# Fitting a minibinder to an L,D-transpeptidase surface

A surface that mixes leucines and aromatic rings with arginines sets a chemical problem: a binder has to cover the greasy parts while leaving the charged groups either paired or in water. The target here, an L,D-TPase catalytic domain-containing protein from Pseudomonadota, offers such a site on a short helix and its flanking loops. The binder is a 64-residue minibinder. All structures are computed, and every verdict rests on a prediction of the interface, not on a measured affinity.

Target sequence: MLLALASFGASAATPPAIEGTVDRILIEKAARRMTLYTGDRRVRTYVISLGGGGLAAKARRGDRRTPEGDYRITGRNPNSRFHLSLRIGYPTPAQVAAARAKGIDPGGDIMIHGLPNGRGALAALYQGRDWTDGCIAVTDPEIEEVWKLVRDGARVRITP

Starting binder: DIEFKTPEEVVAAIAFLAREGERQSKAAVRRYLRGIRRYLDANAGRGVDPLELPYAVLEERLLN

A model of the two together, with the target as the first chain:
């Protein structure tokens, strides 16, 4: 049963969230914002870091850009070099085909993850700055929460 | 000048500057940052690259 919040009309605190119930993730690149949803209900919002190669969508391996489009969470790594990682299904088969037609390696290994191992104490120096090679980063406590809340196969939409 | 010998010492120095750097003289801040810079340069590509952003943030915040 979801925790009941006060019914007296005050602004709600962070709503209660049940592990494994987030089915949709929205990443808004210009806003540096990631929002977790259960259906249409907003459950959590985070400030995120993106790839350091600028805000254009990822086009090739090594451009350090974060991709745009619609994906799914396709895997997890509890032994990540970045604390914990959830894999995003970039590139899609369509993206692979388009890149092949141009003779381009589209890259891969795009994750939502925490900070580099041993760097958790430096969270304030990473947060809100684009430092990754194209992945989406949050803090270590935040990726622990995302890990618990997000359902396997959750949809991910990454927009400009 | 300050010489760092391990990545743990550099992380601790960066954390110290993040907490206390605005209370230090600019000369002290520069001494720490030179030591950190020297360590990062000497160890480039050996697991210290994620410290480049924290270094740049501190340099900008404390010396600009």
């Amino acid at each position: 049963m979801l925790l009941a919040l006060a019914s007296f009309g005050a602004s709600a605190a962070t709503p209660p969230a049940i592990e494994g119930t987030v089915d949709r993730i929205l990443i808004e690149k210009a806003a540096r914002r990631m929002t977790l949803y259960t259906g249409d209900r907003r459950v959590r919002t985070y400030v995120i870091s993106l790839g350091g190669g600028g805000l254009a969508a990822k086009a090739r391996r090594g451009d350090r850009r974060t991709p745009e489009g619609d994906y799914r969470i396709t895997g997890r790594n509890p032994n990540s070099r970045f604390h914990l990682s959830l894999r995003i299904g970039y590139p899609t088969p369509a993206q692979v085909a388009a890149a092949r037609a141009k003779g381009i390696d589209p890259g891969g290994d795009i994750m939502i993850h925490g900070l580099p191992n041993g760097r958790g104490a430096l969270a304030a120096l990473y947060q809100g700055r684009d430092w990754t090679d194209g992945c989406i980063a949050v803090t270590d406590p935040e990726i622990e929460e995302v890990w618990k809340l997000v359902r396997d196969g959750a949809r991910v939409r990454i927009t400009p | 000048d300050i010489e760092f010998k391990t990545p743990e010492e550099v992380v601790a120095a960066i954390a110290f500057l993040a907490r206390e750097g605005e209370r230090q003289s600019k000369a002290a801040v520069r001494r720490y940052l030179r030591g950190i810079r020297r360590y990062l340069d000497a160890n480039a590509g050996r697991g210290v690259d994620p410290l480049e952003l924290p270094y740049a943030v501190l340099e900008e915040r404390l010396l600009n």

In the starting model, binder helix 1 lays V11 against target R119 and L122, I14 against L122, and A18 against L125. Binder G47, in a loop, makes a backbone hydrogen bond to target R119. Binder helix 3, from P50 to L58, covers these same target residues along with P116, Y126, R129 and W131. Each step alters the best design so far and is judged against it.

## Helix 3 over the target helix

If the binder is given V57Y, it is predicted to bind the target worse. In helix 3, V57 rests against target L125 and R129, whereas the tyrosine variant cannot be placed on the target with confidence. The ring may be too large for the space, but there is no reliable model in which to check. The starting design stays.

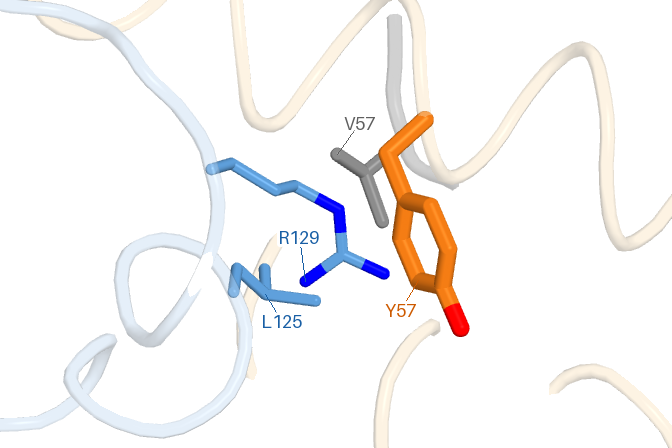
V57Y beside target L125 and R129, with the old side chain in gray, the new one in orange and target residues in blue. Here and below, any dashes link polar atoms that lie close in one sampled model; the description keeps to bonds found in a majority of the models.

With P54I+R61W, the binder is predicted to bind far less readily. Binder P54 nestles among target L122, L125 and Y126, while R61, farther along helix 3, has no lasting contact. The variant finds no dependable binding position. Isoleucine may fit poorly where the compact proline ring sat, though the tryptophan could also be responsible. Neither change is kept.

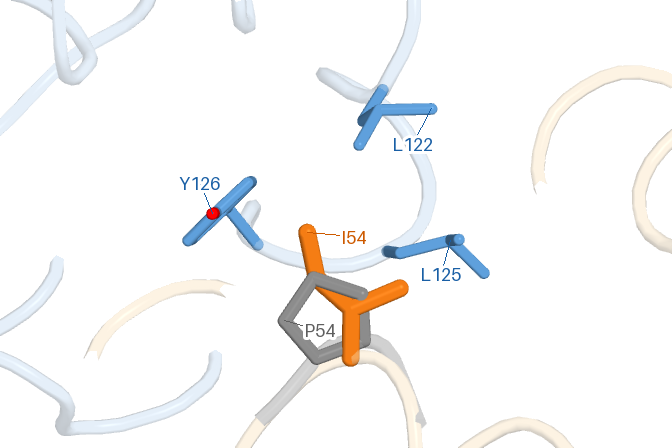
P54I near target L122, L125 and Y126, with the variant laid onto the earlier design's pose.

## Helix 1 and the start of helix 3

The complex formed with the binder bearing A18S is expected to be tighter than with the best design so far. Alanine and serine both touch target L125 from helix 1, and the added hydroxyl makes no new hydrogen bond to the target, so the contacts do not explain the gain. S18 is carried forward.

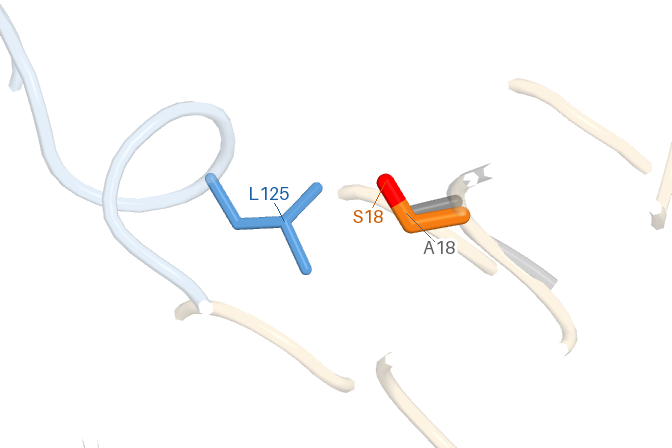
A18S next to target L125.

When I14L+P50D is introduced, the predicted complex is much tighter. Binder L14 meets target L122 just as isoleucine did. At the start of helix 3, D50 keeps the proline's contact with target P116 and its backbone hydrogen bond to Y126, and adds a salt bridge to R119 and a further hydrogen bond to Y126. Binder V57 loses touch with L125.

A carboxylate suits this spot, since it can pair with arginine's positive charge and accept a hydrogen bond from a tyrosine hydroxyl. That makes D50 a plausible source of the gain, but this step cannot separate it from L14. Both are kept.

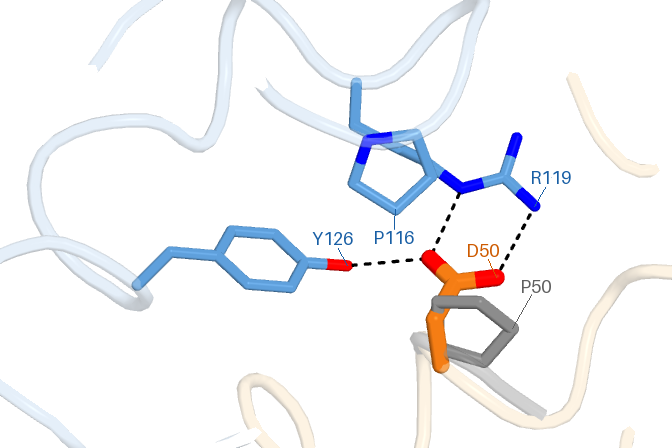
P50D among target P116, R119 and Y126.

Given V11E+R61K, the binder is predicted to bind worse. Binder V11 sits firmly against target R119 and L122, but glutamate only grazes them and G118, forming no salt bridge despite the nearby arginine. Binder R61 just brushes target L125, and lysine has no consistent contact. D50 picks up packing with R119. The loss of a nonpolar fit at position 11 is a reasonable suspect, though the changes come together, and both are dropped.

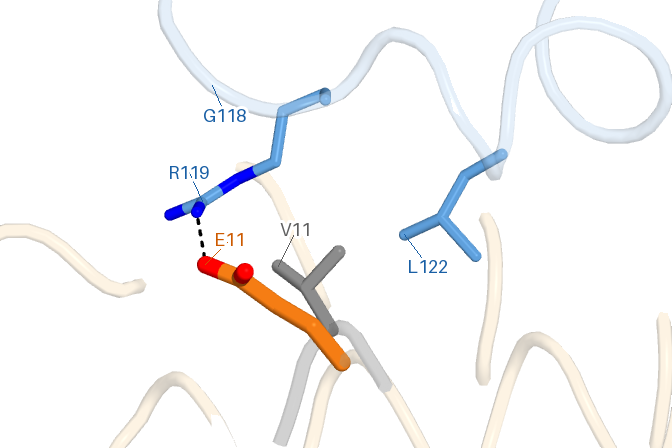
V11E near target G118, R119 and L122.

With A15L+S18Y, the binder is expected to bind about as before. Both helix 1 side chains cover more of the target: L15 settles against A121 and L122, which alanine only skims, and Y18 reaches A124 as well as L125. Binder V57 regains L125, but binder R61 now lies close to target R129, positive beside positive. That repulsion might offset the added contact, or the extra coverage may simply be worth little. The pair is not adopted.

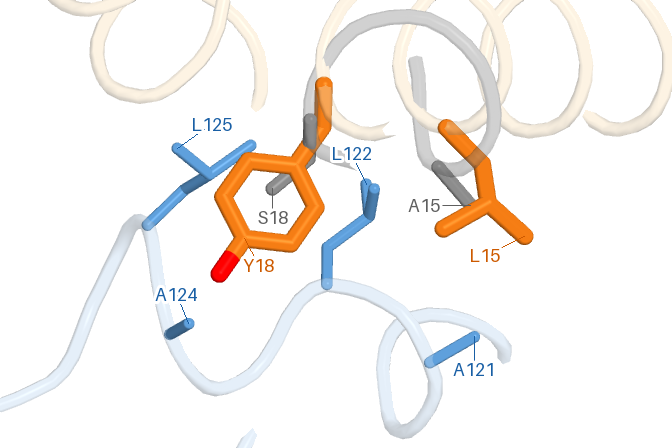
S18Y and A15L alongside target A121, L122, A124 and L125.

The complex with the binder bearing L14V is computed to be looser. Valine still touches target L122, and elsewhere binder D50 gains packing with R119 and V57 with L125, so no lost partner accounts for the decline. The shorter side chain may fill the space beside L122 less well. L14 stays.

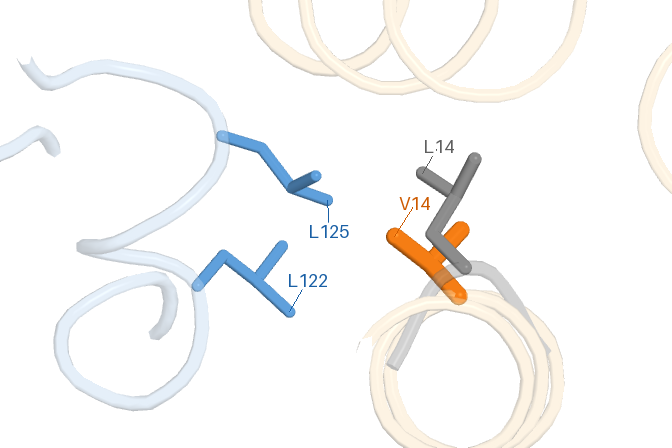
L14V near target L122 and L125.

When V11M is introduced, the modelled complex is weaker. Methionine meets target R119 and L122 as valine does, and binder D50 again adds packing with R119. The contacts alone give no reason for the loss. Methionine is nonpolar too, so the compact shape of valine may matter more than greasiness alone. V11 is retained.

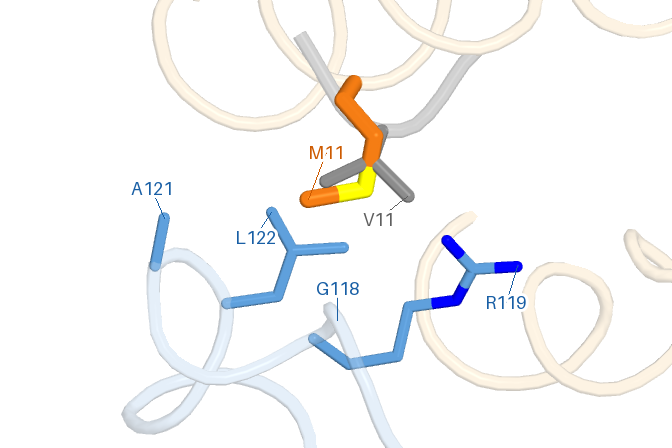
V11M beside target G118, R119, A121 and L122.

## Across both contact helices

If the binder is given L51I+L58R, it is expected to bind far worse. In helix 3, L51 leans on target R119 and L58 on target L125, and with both replaced no trustworthy complex emerges. Arginine puts a charge where a leucine met a leucine, while isoleucine moves a branch closer to the backbone. Either could disturb the fit, and both are discarded.

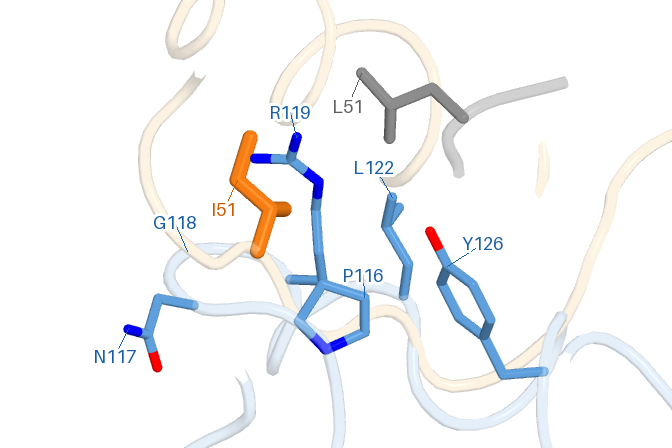
L51I near target P116, N117, G118, R119, L122 and Y126, with the variant laid onto the earlier design's pose.

With S18N, the binder is predicted to bind about as readily as before. Asparagine keeps the contact with target L125, while binder D50 loses its backbone hydrogen bond to Y126. Position 18 seems to accept side chains of quite different size, consistent with a place at the rim of the interface. Serine stays.

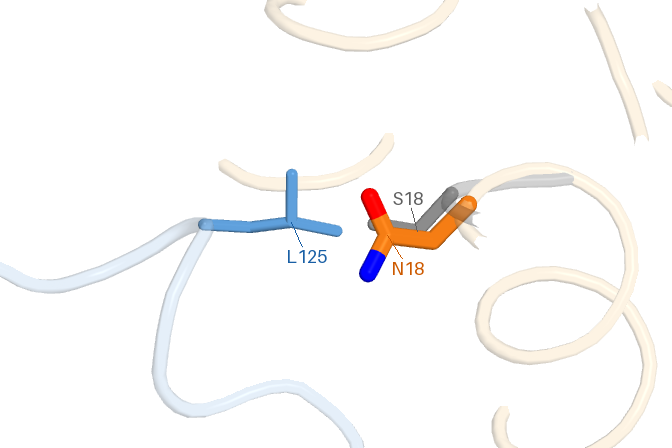
S18N next to target L125.

The complex formed by the binder bearing V29K+P54A is expected to be looser. Position 29, in binder helix 2, has no regular target contact as either valine or lysine. At position 54, alanine holds on to target L125 but lets go of L122 and Y126, which the proline ring reaches. This thinner packing could explain the loss, although K29 might also unsettle the binder's own fold. Neither is kept.

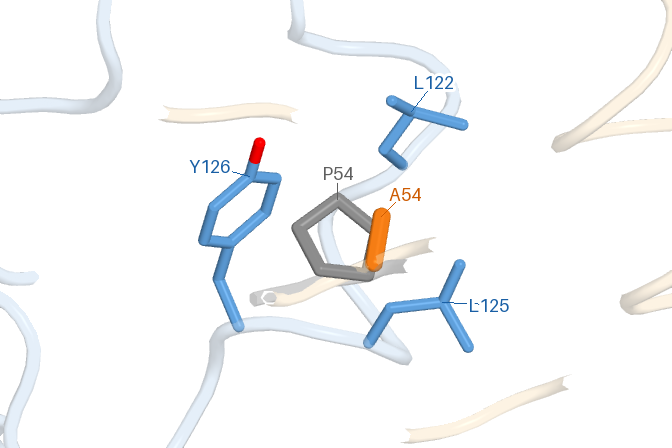
P54A facing target L122, L125 and Y126.

When L53F is introduced, the predicted complex is tighter. In helix 3, L53 lies against target Y126, R129 and W131; phenylalanine keeps these neighbours and extends to D130. A broad, flat ring is a natural partner for aromatic side chains and the planar end of an arginine, which probably explains the gain. F53 joins the best design so far.

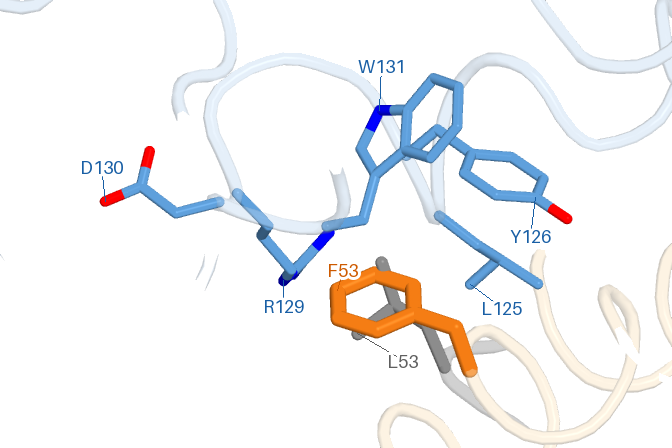
L53F among target L125, Y126, R129, D130 and W131.

Given L14F, the binder is predicted to bind worse. The ring touches target L122 as leucine does, but binder F53 loses its reach to D130. Extra bulk in helix 1 may nudge the binder out of its fit. Since valine also fares worse here, position 14 appears to prefer an intermediate size, and leucine stays.

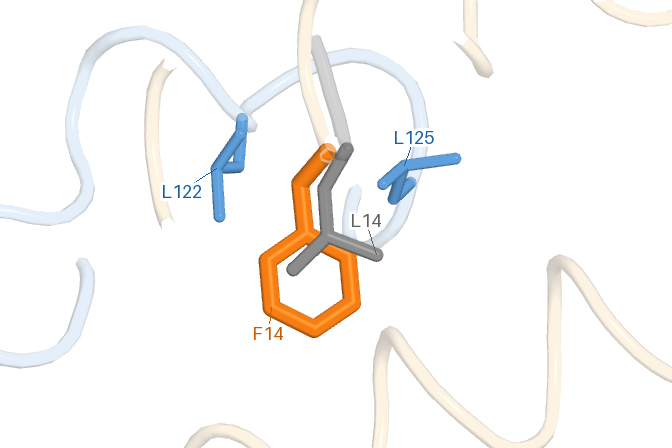
L14F near target L122 and L125.

With V11R, the binder is expected to bind far less readily. Valine's contacts with target R119 and L122 give way to a model too uncertain to interpret. A long, positive side chain beside R119 could bring both crowding and repulsion. The glutamate and methionine variants also lose, so length may be the shared problem, with charge adding to it here. V11 remains.

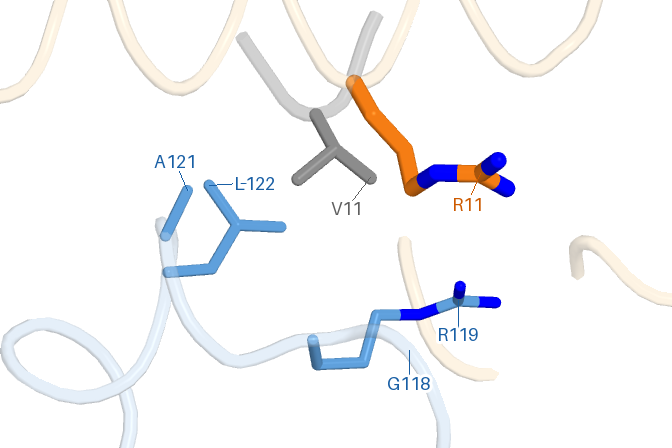
V11R beside target G118, R119, A121 and L122.

## Helix 3 against R119, Y126 and W131

The complex with the binder bearing D50P+A56R is predicted to be much looser. The restored proline retains contact with target P116 and the backbone hydrogen bond to Y126, but gives up the R119 salt bridge and aspartate's additional hydrogen bond to Y126. Binder position 56 has no persistent target contact before or after, and F53 slips away from D130. The missing polar bonds probably contribute, but R56 may too. Both changes are dropped.

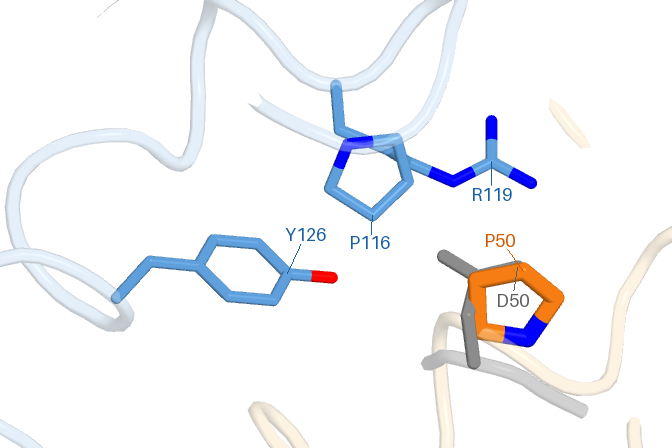
D50P among target P116, R119 and Y126.

When D50P is introduced alone, the modelled complex is weaker. The binder shifts on the target, and P50 holds none of aspartate's contacts. Binder V11 leaves L122, S18 leaves L125, and G47 loses its hydrogen bond to R119. Instead, binder D49 forms a salt bridge with target R64, and binder L51 rests against R64 and W131.

This isolates position 50 and suggests that aspartate helps anchor the binder in place. The loss is smaller than with A56R included, hinting at a separate cost for that arginine, though the altered placement clouds the comparison. D50 stays.

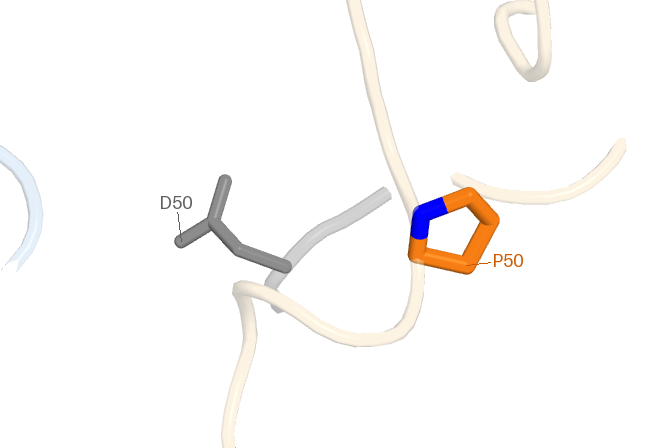
D50P, with the old binder laid onto the new pose and no target residue close enough to be drawn.

If the binder is given F53E, it is expected to bind far worse. Glutamate still touches target R129 and W131, but loses Y126 and D130 and makes no salt bridge with R129. Binder D50 also loses its backbone hydrogen bond to Y126. With phenylalanine ahead of leucine and glutamate well behind phenylalanine, this patch seems to reward a broad nonpolar surface. F53 is retained.

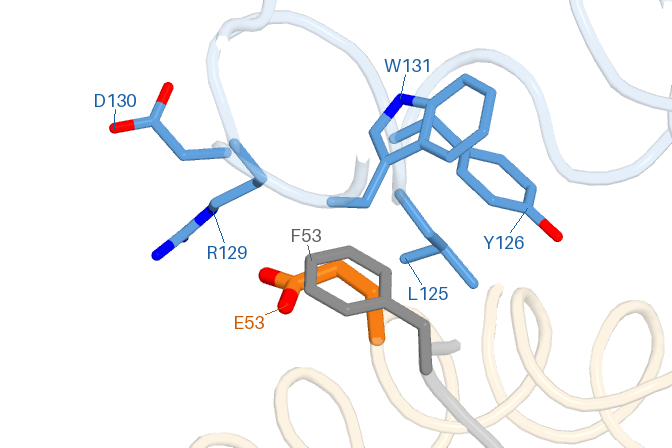
F53E among target L125, Y126, R129, D130 and W131.

## The assembled interface

The best design overall carries I14L+A18S+P50D+L53F. It is predicted to bind far better than the starting binder, and its interface is modelled with confidence.

Final binder: DIEFKTPEEVVAALAFLSREGERQSKAAVRRYLRGIRRYLDANAGRGVDDLEFPYAVLEERLLN

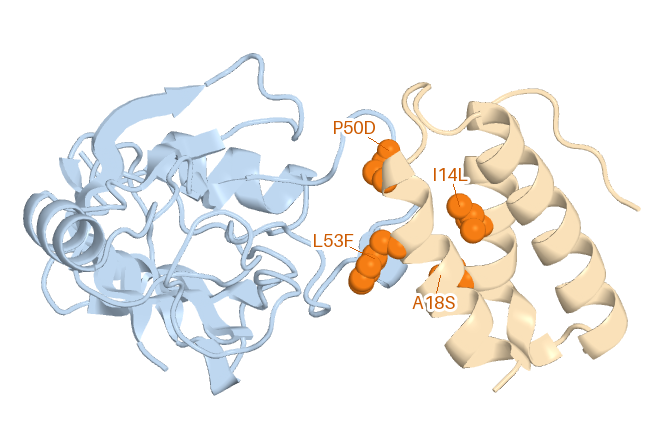
The whole final complex, with the target in pale blue, the binder in pale orange and the side chains that differ from the start as orange spheres.

The predictions favor an aspartate at binder position 50, bonded to target R119 and Y126, and an aromatic ring at 53, spread across target Y126, R129, D130 and W131. Around target L122 and L125 they favor closely fitted nonpolar side chains: compact valine at 11, leucine at 14 and valine over tyrosine at 57, which ends up against R129. Binder L51, P54 and L58 also look worth keeping, though they are only changed in pairs with other residues, and the G47 backbone supplies a hydrogen bond to R119. Position 18 is more tolerant, with serine preferred to alanine.

The predictions argue against longer side chains at 11, valine or phenylalanine at 14, and proline at 50. They also discourage adding an acid merely because an arginine is near: aspartate at 50 forms a salt bridge and helps, while the variants with glutamate at 11 or 53 form none there and fare worse.